# Fitting a two-helix minibinder to an MftR domain

How do you grip a surface that mixes oily side chains with charged ones? Our site, on an MftR C-terminal domain-containing protein from Actinomycetes, sets alanines, leucines, a proline and a tryptophan among glutamates and basic residues. A binder has to cover the nonpolar parts while leaving each charge either water or a partner.

The target sequence: METELVGRLEEAATRFVTPLRMNEGFDERALLQLREEIDRCGSAWRGATHVPKRAALILAELSPAIEACAWLYEGDVRQRIQEAGVMLSEAVIAALD

The starting binder, 71 residues long: SKEKEKKRKQKEFFEFVNAGQAKNQKIFLDRLKKFQSGKAEEGDPSSLAEIVLVFASPMKAVFAEGRKILN

The two are predicted to dock like this:
């Protein structure tokens, strides 16, 4: 359960961030799937005093990684990436609250 | 060429950002360990969400410096 949960989170994060970093565009479906996996982690960790270190790293690095990618793009696409960073940051905070 | 130089600057930008992330990752793991072991001190993060935000703050400085590479 714990290993599978973290693996799904990592896969979803990679699926969204890697193409974005490679200047291949913004994938809204991958973004929403990543948000879903963050929410799933939050549900699984409700009331927990400890979370897996790997998952914590993935979650902490999401917003910085996305912000770095935004500057590869211009105009509307940059704005959508920046908005995705804000949405994911809020989801991470909620999941860890 | 302009396109070749642009790609070179983007590569340099990400190498700079990656180095900053690696350094801040070590700081993040140390803070997480302190929090989860109950050894957090006054002024330290008081929640998991706050620890994540502490990682984001030094990354803002890394981005500001790194953006100069792209100009």
């Amino acid at each position: 359960m714990e290993t599978e949960l973290v693996g799904r989170l990592e896969e979803a994060a990679t699926r969204f961030v890697t193409p974005l970093r490679m200047n291949e565009g913004f994938d809204e479906r991958a973004l929403l799937q990543l948000r879903e996996e963050i929410d799933r982690c939050g549900s699984a960790w409700r009331g927990a005093t400890h979370v897996p270190k790997r998952a914590a790293l993935i979650l902490a690095e999401l917003s910085p990684a996305i912000e770095a990618c935004a500057w590869l793009y211009e105009g509307d696409v940059r704005q959508r990436i920046q908005e995705a960073g804000v949405m994911l940051s809020e989801a991470v905070i909620a999941a860890l609250d | 060429s302009k396109e070749k130089e642009k790609k070179r600057k983007q590569k340099e930008f990400f190498e700079f950002v990656n180095a900053g992330q690696a350094k801040n990752q070590k700081i993040f793991l140390d803070r997480l360990k302190k929090f989860q072991s109950g050894k957090a001190e006054e002024g330290d993060p008081s929640s998991l969400a706050e620890i994540v935000l502490v990682f984001a703050s030094p990354m803002k400085a890394v981005f500001a410096e790194g953006r100069k590479i792209l100009n």

All structures and binding effects here are computed, and none is measured. Each round mutates the parent, meaning the best binder so far.

## 1. Leu53→Met

If we swap in Leu53→Met, does the binder hold on any differently?

Prediction: Not really, and the parent stays.

On the binder's second helix, leucine and methionine both rest against target Ile93. One medium-sized nonpolar side chain seems to stand in for the other.

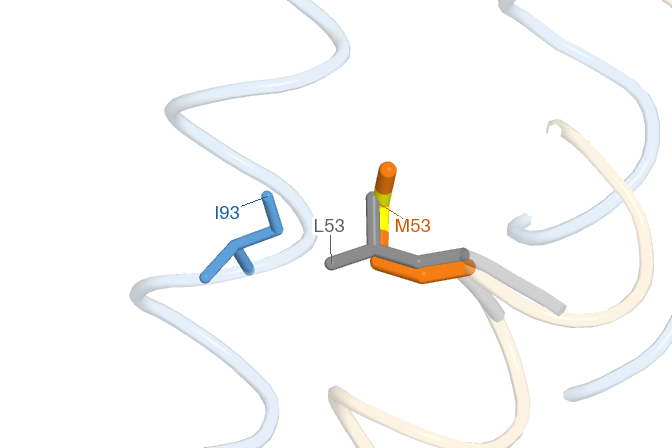
Leu53→Met beside target Ile93, with the old side chain gray, the new one orange and target residues blue. Here and below, any dashes link polar atoms that lie close in one sampled model; the text follows the consensus of the predictions, so the two can differ.

## 2. Gln10→Lys

Is Gln10→Lys worth making?

Prediction: Not for binding. No change is expected, so we keep the parent.

Gln10, on the binder's first helix, lies against target Leu72, and so does lysine. Both have a hydrocarbon stem below a polar tip, which may be all this contact needs.

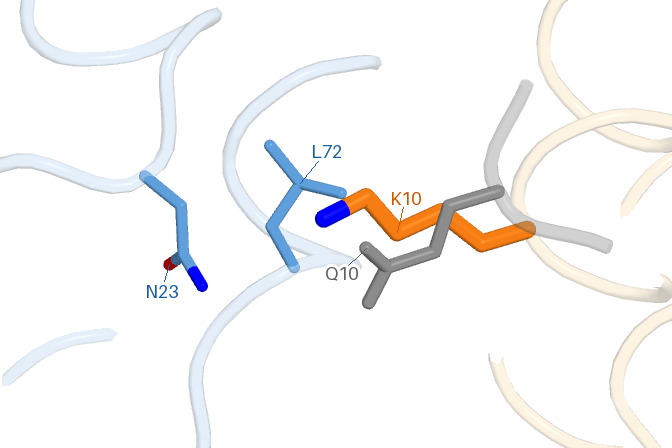
Gln10→Lys with target Asn23 and Leu72.

## 3. Arg8→Lys and Phe14→Leu

Is Arg8→Lys with Phe14→Leu an upgrade?

Prediction: More of a sidegrade, and the pair is not kept.

Both sit on the first helix, where position 8 has no steady target contact either way. Binder Phe14 touches target Arg21, Ala68 and Leu72, while the smaller leucine keeps only Leu72. Gains nearby may compensate: binder Lys6 forms a salt bridge with target Glu74, binder Gln10 hydrogen-bonds to the target's Leu72 backbone, and binder Val17 meets target Ala68.

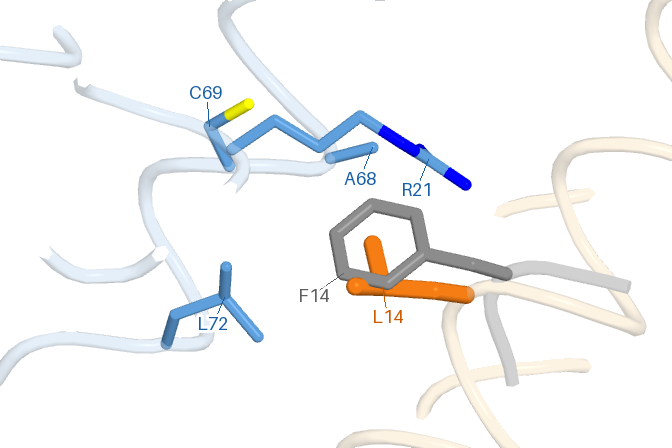
Phe14→Leu with target Arg21, Ala68, Cys69 and Leu72.

## 4. Phe35→Tyr

Is the binder improved by Phe35→Tyr?

Prediction: It appears not. Little changes, and the parent stands.

Phe35, late in the binder's first helix, makes no lasting contact. With a hydroxyl added, the ring only grazes target Thr49, while binder Leu48 slips away from target Val51. Position 35 looks peripheral.

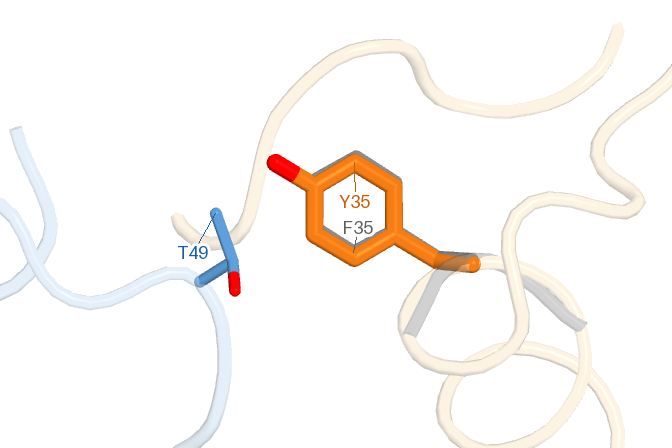
Phe35→Tyr with target Thr49.

## 5. Leu48→Glu

Does Leu48→Glu change the binder's hold?

Prediction: Yes, it weakens sharply, and the mutation is dropped.

Leu48, on the binder's second helix, nestles against target Val51 and Leu96. With glutamate, the binder cannot be placed reliably. A likely reason is the cost of pulling a charge out of water to face two nonpolar side chains.

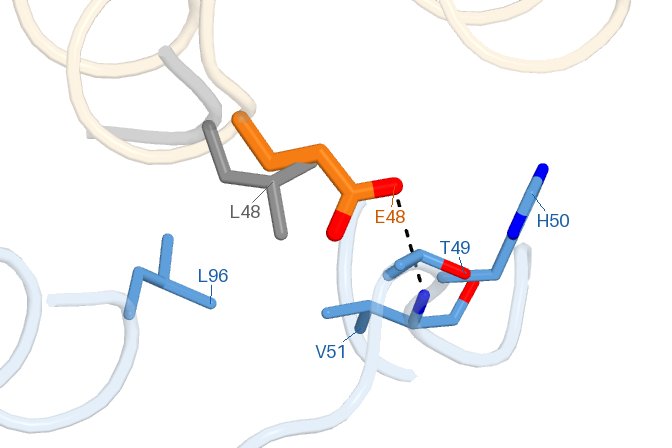
Leu48→Glu with target Thr49, His50, Val51 and Leu96.

## 6. Leu32→Val

What about Leu32→Val: worth it?

Prediction: Not for binding, which stays about level. The parent remains.

Leu32, on the binder's first helix, leans on target Lys53, which the shorter valine hardly reaches. Binder Asn18 also loses its hydrogen bond to target Arg21, and binder Phe55 leaves target Pro64. These contacts seem dispensable here.

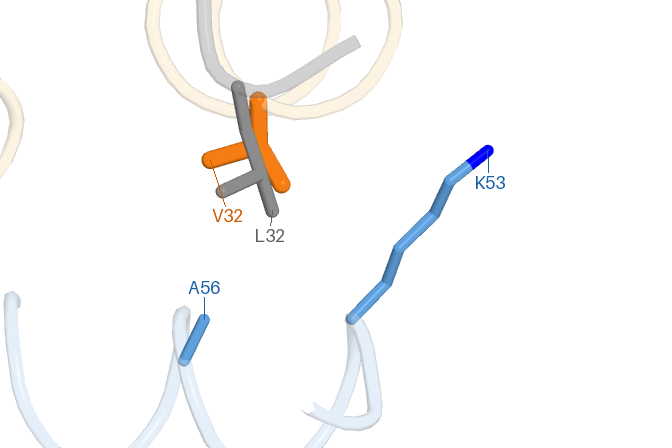
Leu32→Val with target Lys53 and Ala56.

## 7. Gln10→Trp

Is Gln10→Trp an upgrade?

Prediction: No, a sidegrade, so glutamine stays.

The large indole ring meets target Leu72, as glutamine does, and binder Gln21 picks up target Glu61. With glutamine, lysine and tryptophan faring alike, position 10 appears undemanding about size and charge.

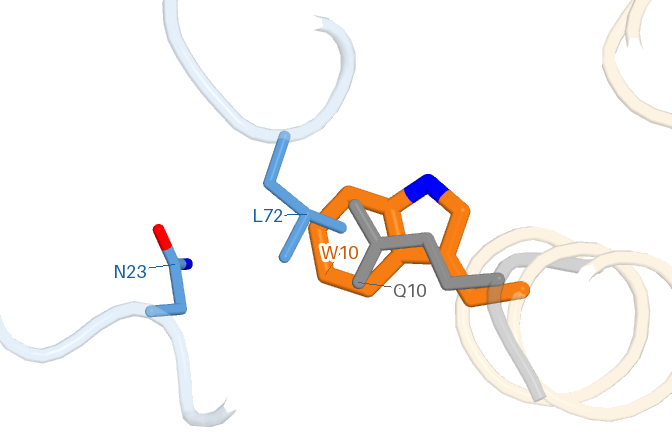
Gln10→Trp with target Asn23 and Leu72.

## 8. Phe13→Asn

Does Phe13→Asn improve the binder?

Prediction: It appears not. Binding is expected to be far worse, and we keep the parent.

Phe13, on the binder's first helix, covers target Ala68. Alanine's tiny side chain leaves room for a broad ring to lie close, and small, polar asparagine probably cannot replace that cover. The variant has no dependable modelled pose.

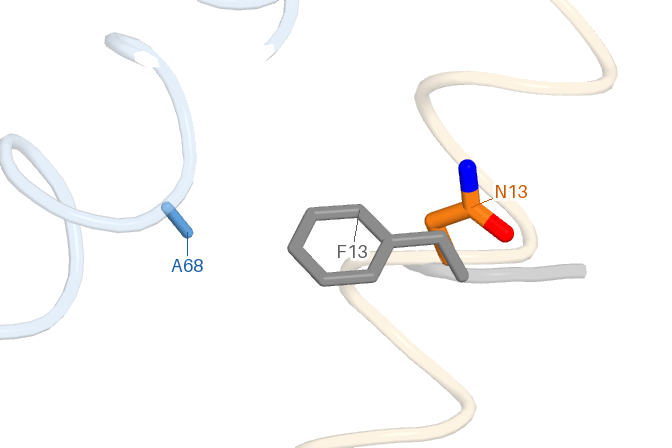
Phe13→Asn laid onto the parent's pose, with target Ala68.

## 9. Leu70→Phe

With Leu70→Phe swapped in, does the binder grip any differently?

Prediction: Not really, so the parent carries on.

At the end of the binder's second helix, Leu70 just brushes target Trp71. Two aromatic rings could stack in principle, but phenylalanine finds no steady contact.

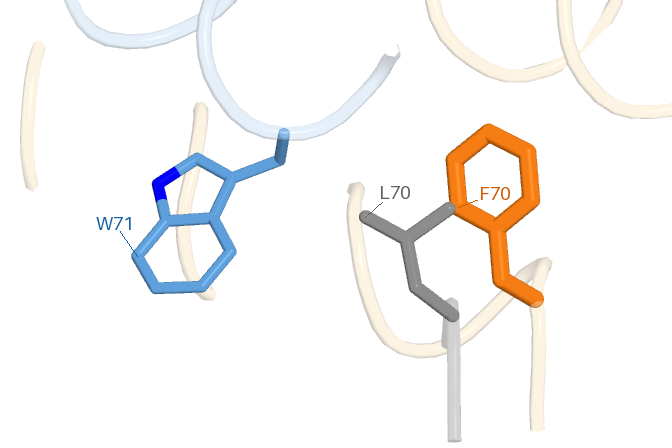
Leu70→Phe with target Trp71.

## 10. Phe63→Ile

Is Phe63→Ile worth a try?

Prediction: Probably, yes. A large gain in binding is expected, and this becomes the parent.

On the second helix, both side chains contact target Pro64, Glu67 and Ala68, so those partners alone don't explain the gain. Compact, branched isoleucine may let the whole binder seat better. In keeping with that, binder Gln10 gains a hydrogen bond to target Asn23, while binder Phe14 and Gln21 reach target Cys69 and Glu61, respectively.

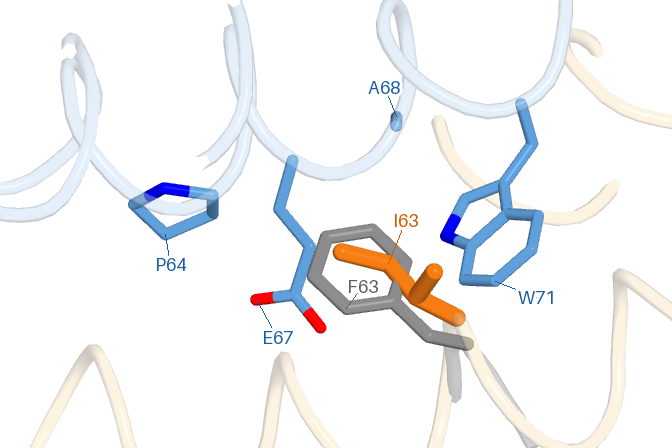
Phe63→Ile with target Pro64, Glu67, Ala68 and Trp71.

## 11. Leu48→Val

Is Leu48→Val an upgrade?

Prediction: Yes, an upgrade, and it is carried forward.

In the current parent, binder Leu48 touches only target Val51. Valine touches both that residue and target Leu96. Unlike glutamate, it keeps the patch nonpolar, and its shorter shape may fit more comfortably than leucine's.

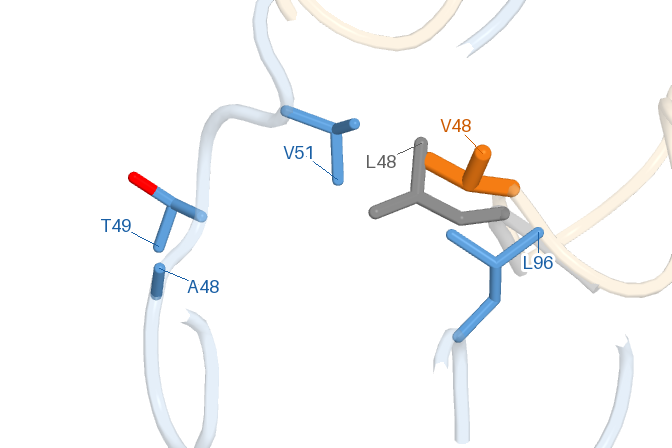
Leu48→Val with target Ala48, Thr49, Val51 and Leu96.

## 12. Ile63→Arg

Is the binder improved by Ile63→Arg?

Prediction: It appears not. Modelled binding falls steeply, so isoleucine stays.

Binder Ile63 sits against target Pro64, Glu67 and Ala68. Arginine might seem a natural partner for the glutamate, yet no trustworthy pose emerges. Its length and charge probably suit the neighboring proline and alanine poorly.

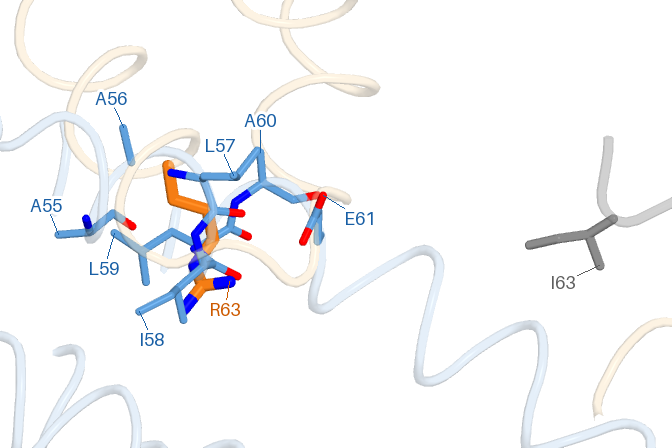
Ile63→Arg laid onto the parent's pose, with target residues Ala55 through Glu61.

## 13. Ala49→Ile

If we bring in Ala49→Ile, does the hold change?

Prediction: Yes, it is far weaker, and the parent stays.

Ala49, on the binder's second helix, tucks its methyl group against target Ile93 and Leu96. Isoleucine leaves the binder's placement uncertain. Since it is also nonpolar, the likely trouble is bulk that props the two surfaces apart.

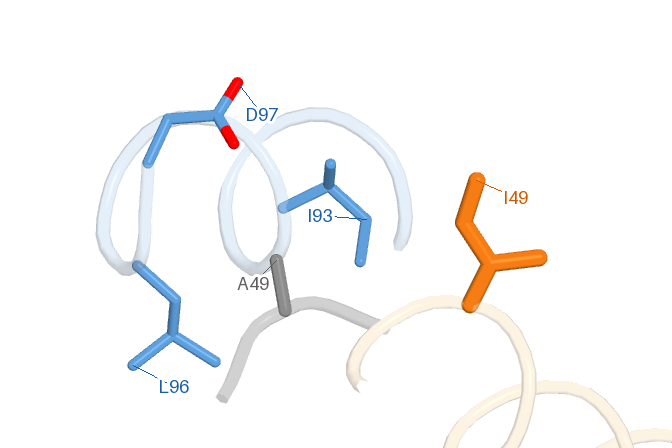
Ala49→Ile laid onto the parent's pose, with target Ile93, Leu96 and Asp97.

## 14. Leu53→Gly and Met59→Ala

Are Leu53→Gly and Met59→Ala worth making together?

Prediction: Not for binding. No real change is expected, and neither is kept.

Both shrink side chains on the second helix. Glycine retains only a trace of leucine's contact with target Ile93, while alanine meets target Pro64 as methionine does. Binder Ala49 loses target Ile93, and binder Gln21 gives up its packing and hydrogen bond with target Glu61, which binder Gln25 now lies against. Neither long side chain seems essential.

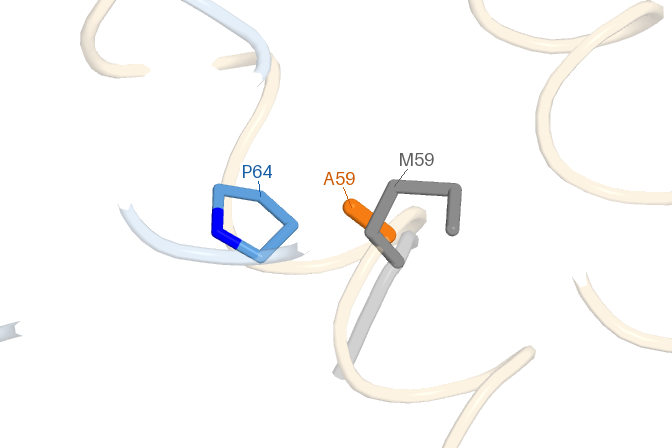
Met59→Ala with target Pro64.

## 15. Phe14→Leu and Ala56→Trp

Is Phe14→Leu with Ala56→Trp an upgrade?

Prediction: Yes, and both mutations enter the parent.

Ala56, on the binder's second helix, has no steady contact. Tryptophan spreads across target Ser63, Pro64, Ser89, Val92 and Ile93 and hydrogen-bonds to the backbone of target Ala60. Indole suits such a spot, offering a wide nonpolar face and an NH donor.

Binder Leu14 keeps target Leu72 but gives up target Arg21, Ala68 and Cys69. Binder Phe13 and Val17 gain target Trp71 and Ala68, respectively, binder Gln10 hydrogen-bonds to the target's Leu72 backbone, and binder Phe55 loses target Pro64. Phe14→Leu made little difference in round 3, which points toward tryptophan, but no variant tests it alone.

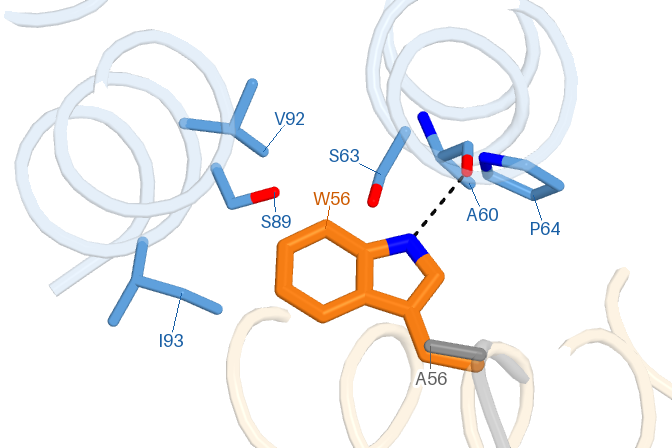
Ala56→Trp with target Ala60, Ser63, Pro64, Ser89, Val92 and Ile93.

## 16. Phe13→Thr and Leu14→Phe

Do Phe13→Thr and Leu14→Phe improve the binder?

Prediction: It appears not. Computed binding worsens, and the pair is set aside.

Binder Phe14 regains target Arg21, Ala68 and Cys69, but threonine loses the contacts that binder Phe13 makes with target Ala68 and Trp71. Binder Gln10 also loses its hydrogen bonds, and binder Val17 leaves target Ala68. Given round 8, the missing ring at position 13 is the likelier cause, though the two mutations are not separated here.

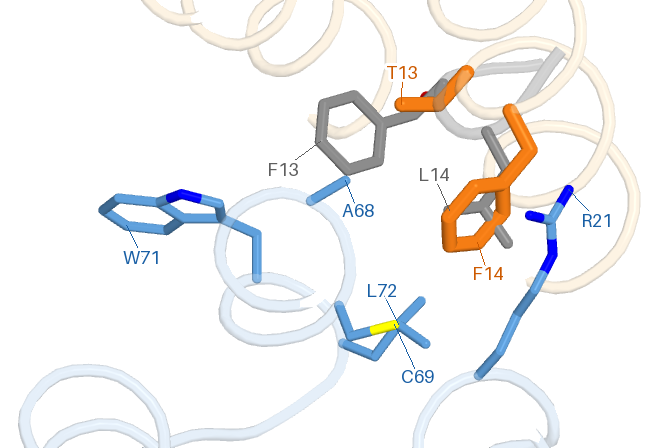
Phe13→Thr and Leu14→Phe with target Arg21, Ala68, Cys69, Trp71 and Leu72.

## 17. Phe13→Tyr

Does the binder hold on any differently with Phe13→Tyr?

Prediction: Not really, and the parent is retained.

Tyrosine preserves the ring's contacts with target Ala68 and Trp71, adds target Leu72, and hydrogen-bonds to the target's Ala68 backbone. Binder Val17 loses touch with that alanine. The ring seems to matter more than the added bond.

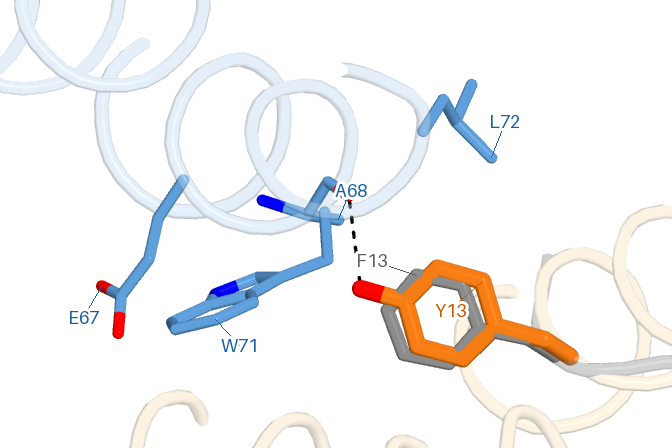
Phe13→Tyr with target Glu67, Ala68, Trp71 and Leu72.

## What this target wants

The best design comes from round 15 and carries Phe14→Leu, Leu48→Val, Ala56→Trp and Phe63→Ile. It is predicted to bind far better than the start, with a confidently modelled interface.

Its sequence: SKEKEKKRKQKEFLEFVNAGQAKNQKIFLDRLKKFQSGKAEEGDPSSVAEIVLVFWSPMKAVIAEGRKILN

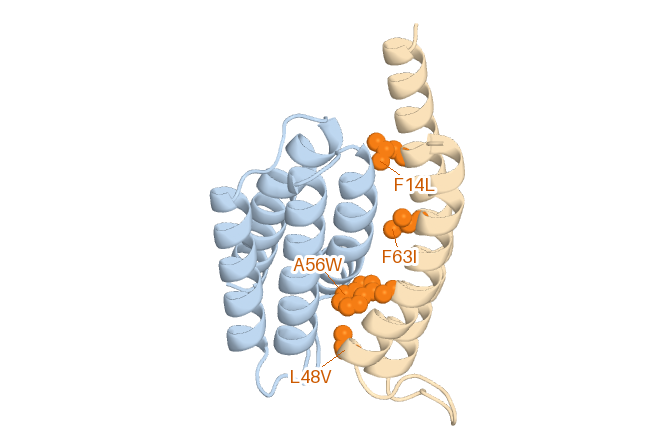
The final complex, with the target pale blue, the binder pale orange and side chains that differ from the start as orange spheres.

The predictions favor a nonpolar binder face with side chains sized to each spot. On the first helix, that means an aromatic ring at position 13, over target Ala68 and Trp71. On the second, it means valine at 48 and a small alanine at 49 near target Leu96, and isoleucine at 63 against target Pro64 and Ala68. Tryptophan at 56, tested alongside leucine at 14, is favored between target Pro64 and Ile93. Binder Phe28, Val52 and Phe55 surround target Ala60, and binder Gln25 and Gln36 supply hydrogen bonds, though none of these is varied.

Binder positions 10, 32, 35, 53, 59 and 70 tolerate the changes tried. The predictions argue against a charge at 48 or 63, extra bulk at 49, and a small polar residue in place of the ring at 13.